Redesigning a helical minibinder against adenylate kinase

The surface covered by the binder was a stretch of helices and loops on adenylate kinase from Candidatus Nomurabacteria, where aromatic and aliphatic side chains lay among charged ones. The binder was a 79-residue miniprotein with two helices. None of these designs was made or assayed, so every structure and every effect on binding is a prediction.

Target sequence: MKISIIGQPGSGKSTLASKISDKFNIPYLQLDRFWFESGGNRLKSGDIEGVEKVRAYMKEKVTSFINDHDSWVSDGTYPRVQSIIVEHTDYVIFLDIPLYRRLFNHLKRTFKSDRHKELTKWDEFKFIYQIIRRTFIKGPKLKQFVLDHPDKIKVFKNYKEIEEYLNTL

Starting binder: QSKLEILKQRLKNAKAKRSLYLKRYIKLKKNLKNFDKKGKKAAKKELKQLKIVLKAYDILIKEFEEAIKKEEKKEKAKQ

Each trial mutated the current lead, initially the starting binder, and was compared with it. Mutated residues always belong to the binder, and the partners they touch belong to the target.

Trial 1. R10L in helix 1 was paired with E63V in helix 2. The starting binder had no reliable docked position, so neither old residue had known partners. The variant ranked lower and was dropped. It also lacked a dependable pose, leaving no contacts to explain the loss.

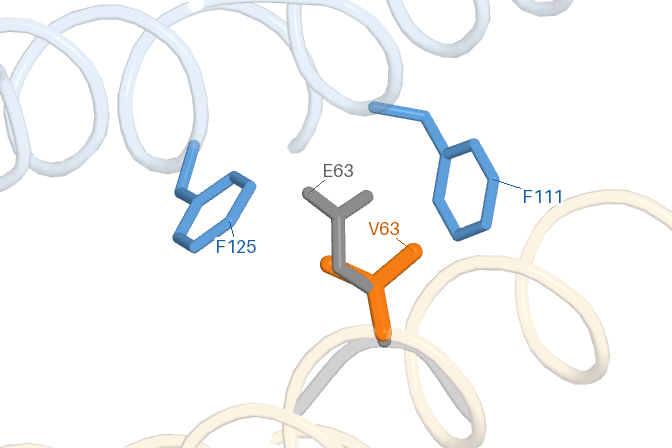
E63V near target F111 and F125, with the old binder laid onto the new pose, the old side chain gray, the new one orange and target residues blue. The close-ups each come from a single predicted structure, whose polar contacts are dashed; the text goes by what most predictions agree on, which may be fewer bonds.

Trial 2. L20Y in helix 1 joined E46K and I59K in helix 2, again with no established contacts to replace. The ranking was essentially unchanged, and the starting binder stayed. Y20 lay against K121, while K46 found no consistent partner. K59 touched F104 but sat near the positive R101, so repulsion may have offset any gain in packing.

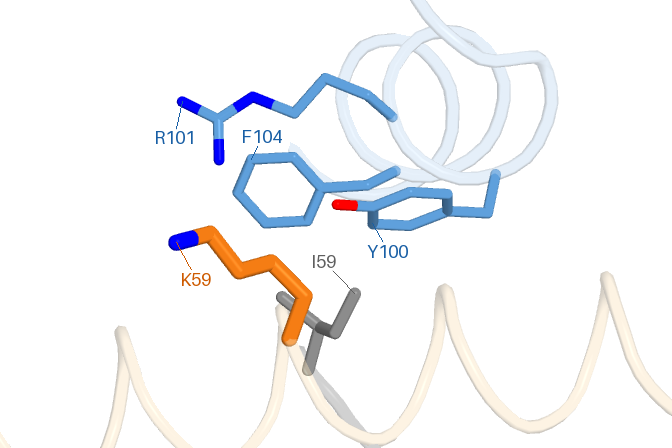
I59K with target Y100, R101 and F104.

Trial 3. R10L was tried alone, the arginine's partners still unknown. It was expected to hurt and was not kept. No convincing pose emerged to show why, but this mutation could account for the decline in trial 1.

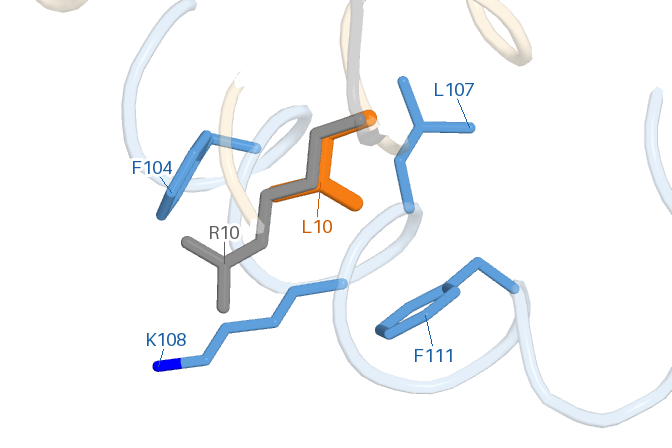
R10L near target F104, L107, K108 and F111, with the old binder laid onto the new pose.

Trial 4. Y21F removed a hydroxyl from helix 1, and Q49N shortened an amide side chain in helix 2. Neither original residue had assignable contacts. The pair was predicted to bind far more tightly and became the current lead. In a now well-defined complex, F21 packed against E124, F125 and I128, and N49 against I132. A plain phenyl ring may suit this largely nonpolar patch, since burying an unpaired hydroxyl is costly, but the mutations were never separated.

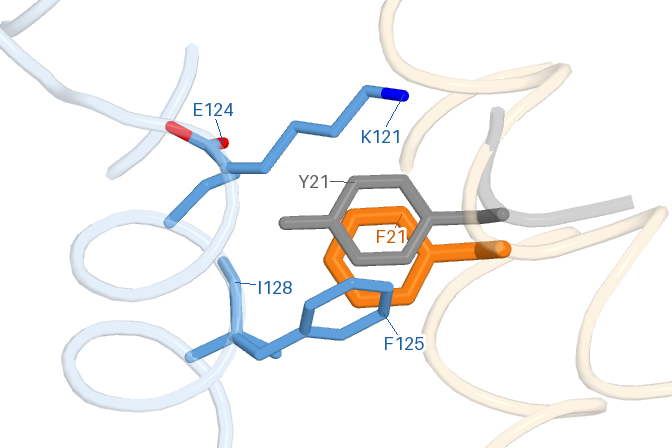
Y21F with target K121, E124, F125 and I128.

Trial 5. V53K and L60F altered helix 2, where V53 touched L103 and I128, and L60 touched F104, K108 and F111. The variant ranked far lower and was discarded. Its docking became uncertain. Placing a charge between two aliphatic residues was a plausible cause, though the larger ring at 60 could also have contributed.

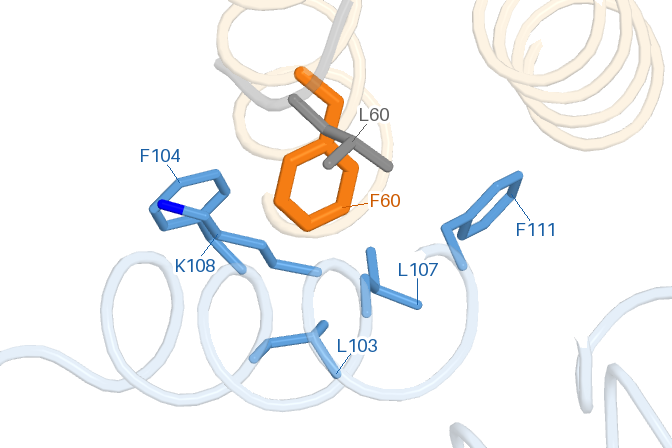
L60F near target L103, F104, L107, K108 and F111, with the variant laid onto the earlier pose.

Trial 6. R24E reversed a helix 1 charge lying against F125, and A56M enlarged a helix 2 residue facing L103 and F104. Together they were predicted to destabilize the complex greatly, so the current lead stood. No reliable pose remained. Methionine may have crowded a space fitted to alanine, or the shorter glutamate may have lost arginine's packing against the ring.

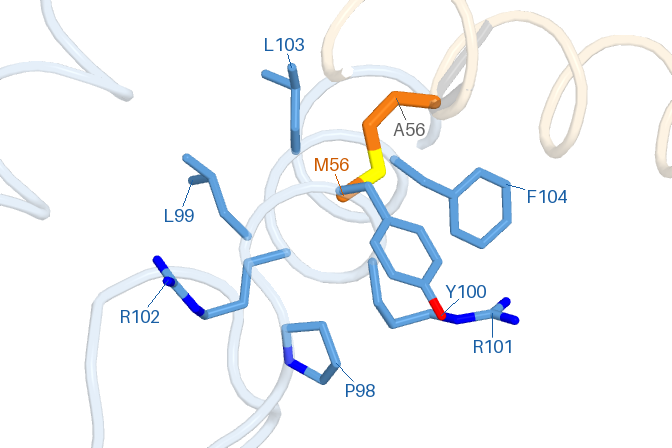
A56M beside target residues P98 through F104, with the variant laid onto the earlier pose.

Trial 7. A14W and K17L both fell in helix 1. A14 touched F111, while K17 packed against F111, H116 and E124, hydrogen-bonded to the H116 backbone and formed a salt bridge with E124. Predicted binding was weaker, and neither mutation was retained. The binder shifted, bringing W14 against L107 and F111, and L17 against K121 and E124. R24 gained a hydrogen bond to Y129, but N13 lost H116 and R10 lost K112. The bulky tryptophan may have displaced helix 1, while leucine could not replace lysine's polar bonds.

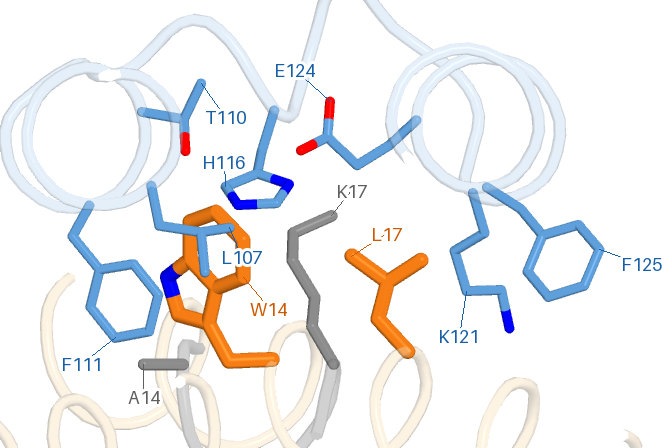
A14W and K17L with target L107, T110, F111, H116, K121, E124 and F125.

Trial 8. R24K, Y57M and L60G were combined. R24 rested on F125, and L60 on F104, K108 and F111. Y57, in helix 2, packed against L107 and F111 and hydrogen-bonded to E124. This design ranked lower and was set aside. K24 and M57 kept the old packing partners, but the bond from 57 to E124 vanished and G60 only grazed F104. The binder also moved, loosening its hold on H116. Glycine, which leaves a gap and favors helices poorly, was a likely contributor.

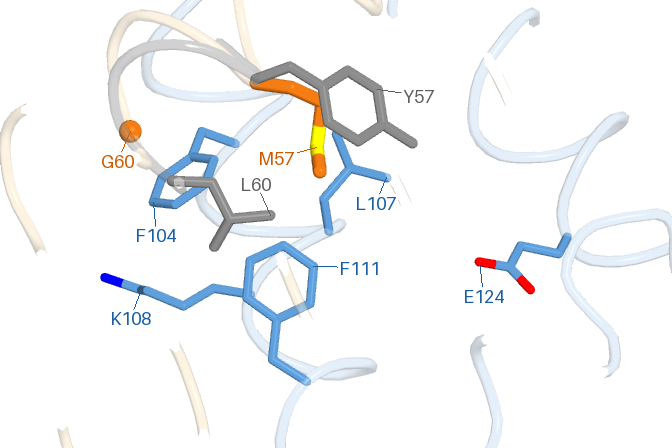
Y57M and L60G with target F104, L107, K108, F111 and E124.

Trial 9. F21A removed the ring lying against E124, F125 and I128, and K55L replaced a helix 2 lysine resting on Y100. The pair was expected to hurt badly and went no further. The binder no longer had a dependable placement. Alanine probably left the nonpolar patch unfilled, although K55L may have shared the blame.

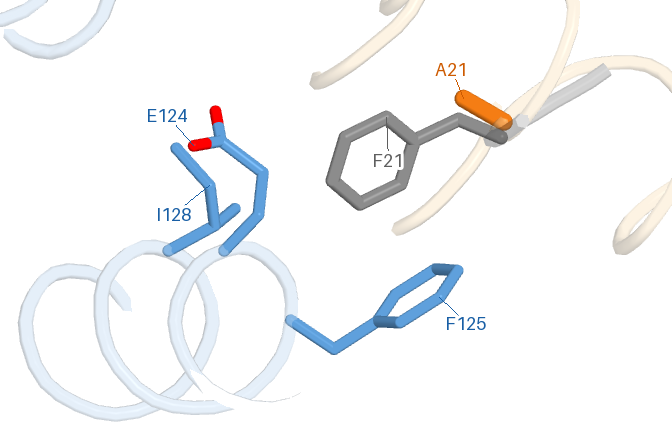
F21A near target E124, F125 and I128, with the variant laid onto the earlier pose.

Trial 10. I59L changed only the branching of a helix 2 side chain that touched Y100 and F104. It was predicted to stabilize the complex and was carried forward. L59 kept both partners and also reached R101, even as Y57 lost its hydrogen bond to E124. Leucine's shape probably fitted this site better, and it is also more comfortable in a helix than β-branched isoleucine.

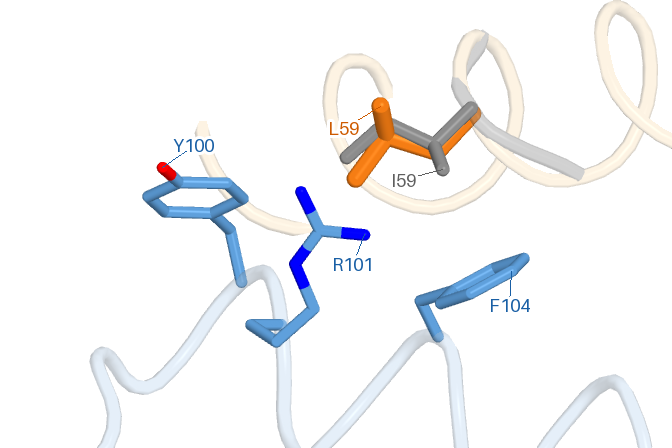
I59L with target Y100, R101 and F104.

Trial 11. L60I and F64D changed neighboring turns of helix 2, where L60 contacted F104, K108 and F111, and F64 lay on F111. Much weaker binding was predicted, and the current lead was unchanged. The pose became unreliable. Exchanging an aromatic contact for a carboxylate beside F111 seemed the likelier cause, but branching at 60 was not tested separately.

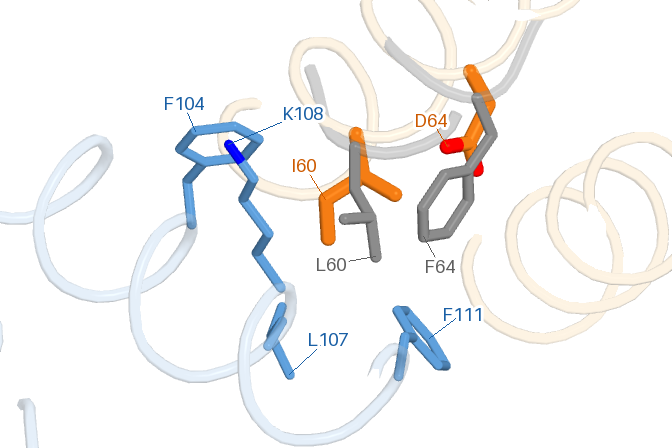
L60I and F64D with target F104, L107, K108 and F111.

Trial 12. L60F returned, this time with E63W. L60 still touched F104, K108 and F111, while E63 packed against F104 and K108 and formed a salt bridge with the latter. The combination ranked far lower and was rejected. With no trustworthy pose, there were no new contacts to reveal whether added bulk or the missing salt bridge mattered.

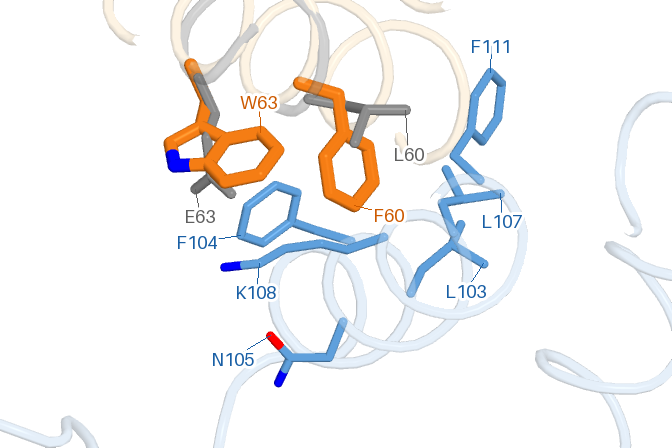
L60F near target L103, F104, N105, L107, K108 and F111, with the variant laid onto the earlier pose.

Trial 13. E63W was now paired with I52H in helix 2. I52 touched L99 and Y100, and E63 held its contacts with F104 and K108, including the salt bridge. These mutations were expected to help, and both entered the current lead. H52 kept the old partners and added a hydrogen bond to the Y100 backbone. W63 spread across F104, K108 and K112. Elsewhere, K45 reached F136 and Y57 regained its bond to E124, while N13 lost H116 and R10 its bond to the K112 backbone. The new hydrogen bonds and broader packing together apparently outweighed the losses.

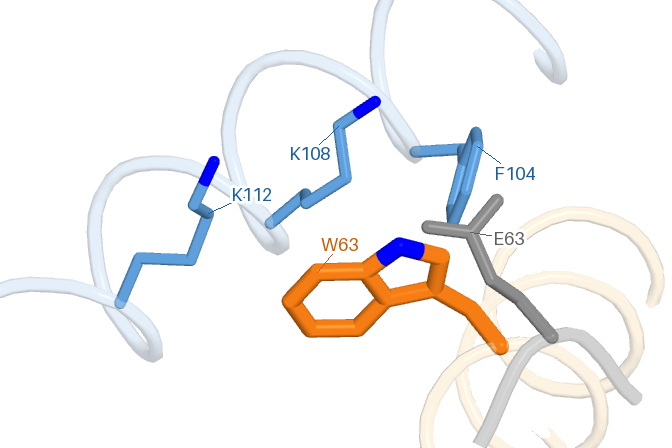
E63W with target F104, K108 and K112.

Trial 14. K17M, L60F and K74R came next. K17 touched E124 and hydrogen-bonded to the L119 backbone, L60 contacted F104, L107, K108 and F111, and K74 in helix 2 had no lasting partner. The variant ranked higher and became the current lead. M17 packed against K121, E124 and F125, and F60 against F104, L107 and K108, while R74 stayed free. Helix 1 gained loop contacts, with I6 meeting H116, R10 meeting R115 and N13 hydrogen-bonding to E118. Flexible methionine may have helped seat that helix, but no mutation was isolated. L60F had appeared in two much poorer variants, so its effect probably depended on the surrounding sequence. The contacts did not explain why F60 and W63 were now compatible.

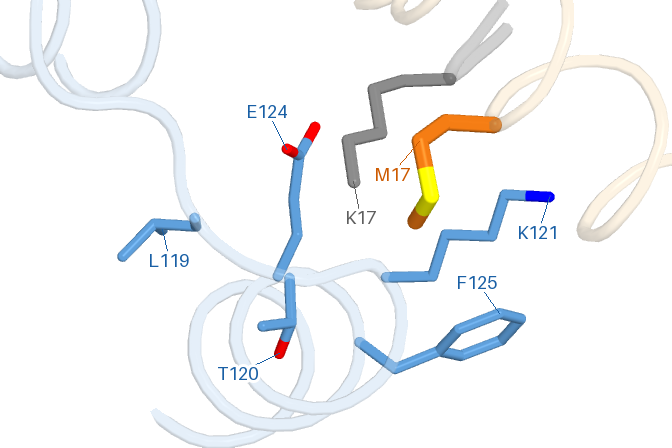
K17M with target L119, T120, K121, E124 and F125.

Trial 15. K55M and L59W replaced two residues lying on Y100, with L59 also touching F104. A large destabilization of the complex was predicted, and both were dropped. M55 had no stable partner, W59 kept only F104, and R10 lost its packing against R115. Both positions had thus let go of Y100, perhaps because tryptophan was too large to sit where leucine had.

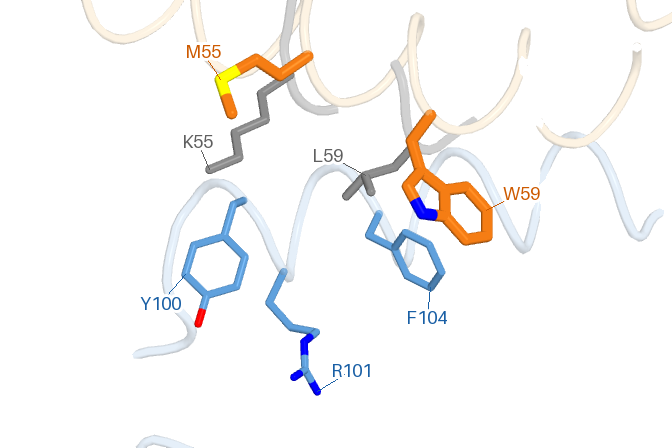
K55M and L59W with target Y100, R101 and F104.

Trial 16. K55R alone exchanged the lysine on Y100 for another long, positive residue. Predicted binding was about the same, so lysine stayed. R55 also packed against Y100, suggesting that either side chain could serve there.

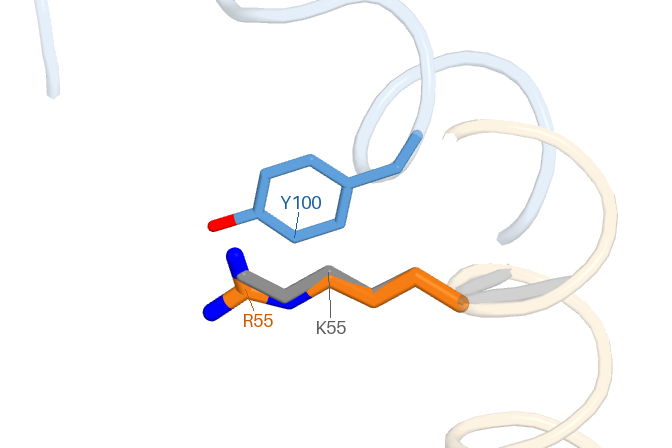
K55R with target Y100.

The best design was that of trial 14, carrying K17M, Y21F, Q49N, I52H, I59L, L60F, E63W and K74R. It ranked far higher than the starting binder and had a confidently modelled interface.

Final binder: QSKLEILKQRLKNAKAMRSLFLKRYIKLKKNLKNFDKKGKKAAKKELKNLKHVLKAYDLFIKWFEEAIKKEEKREKAKQ

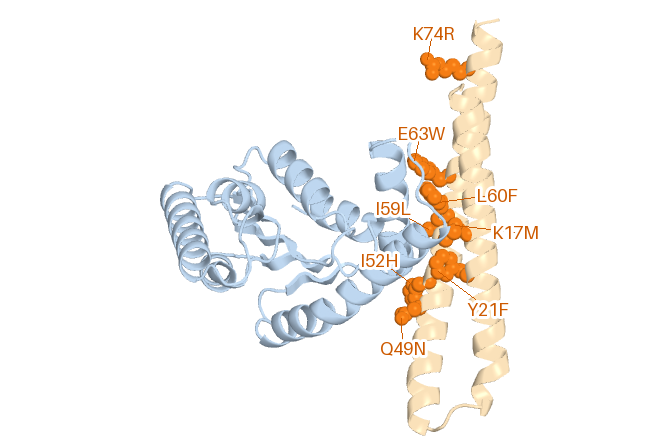
The final complex, with the target pale blue, the binder pale orange and side chains differing from the start as orange spheres.

The predictions favored a largely nonpolar binding face with polar anchors around it. On helix 1, binder M17 and F21 covered the area around target F125, R24 bonded to Y129, and R10 and N13 held the loop from D114 to E118. On helix 2, they favored a short amide at 49, a small hydrophobe at 53, alanine at 56 and aromatic residues at 57, 60, 63 and 64, spanning the target surface from I132 and I128 to F104 and F111. Around target Y100, they favored histidine at 52, lysine or arginine at 55 and leucine at 59.

They disfavored leucine at 10 in the starting binder, and variants with charges at 53 or 64, bulk at 14, 56 or 59, or stripped-down side chains at 21 or 60. Most of these preferences came from combined mutations and remain tentative, particularly phenylalanine at 60, which was favored in only one of the sequences that carried it.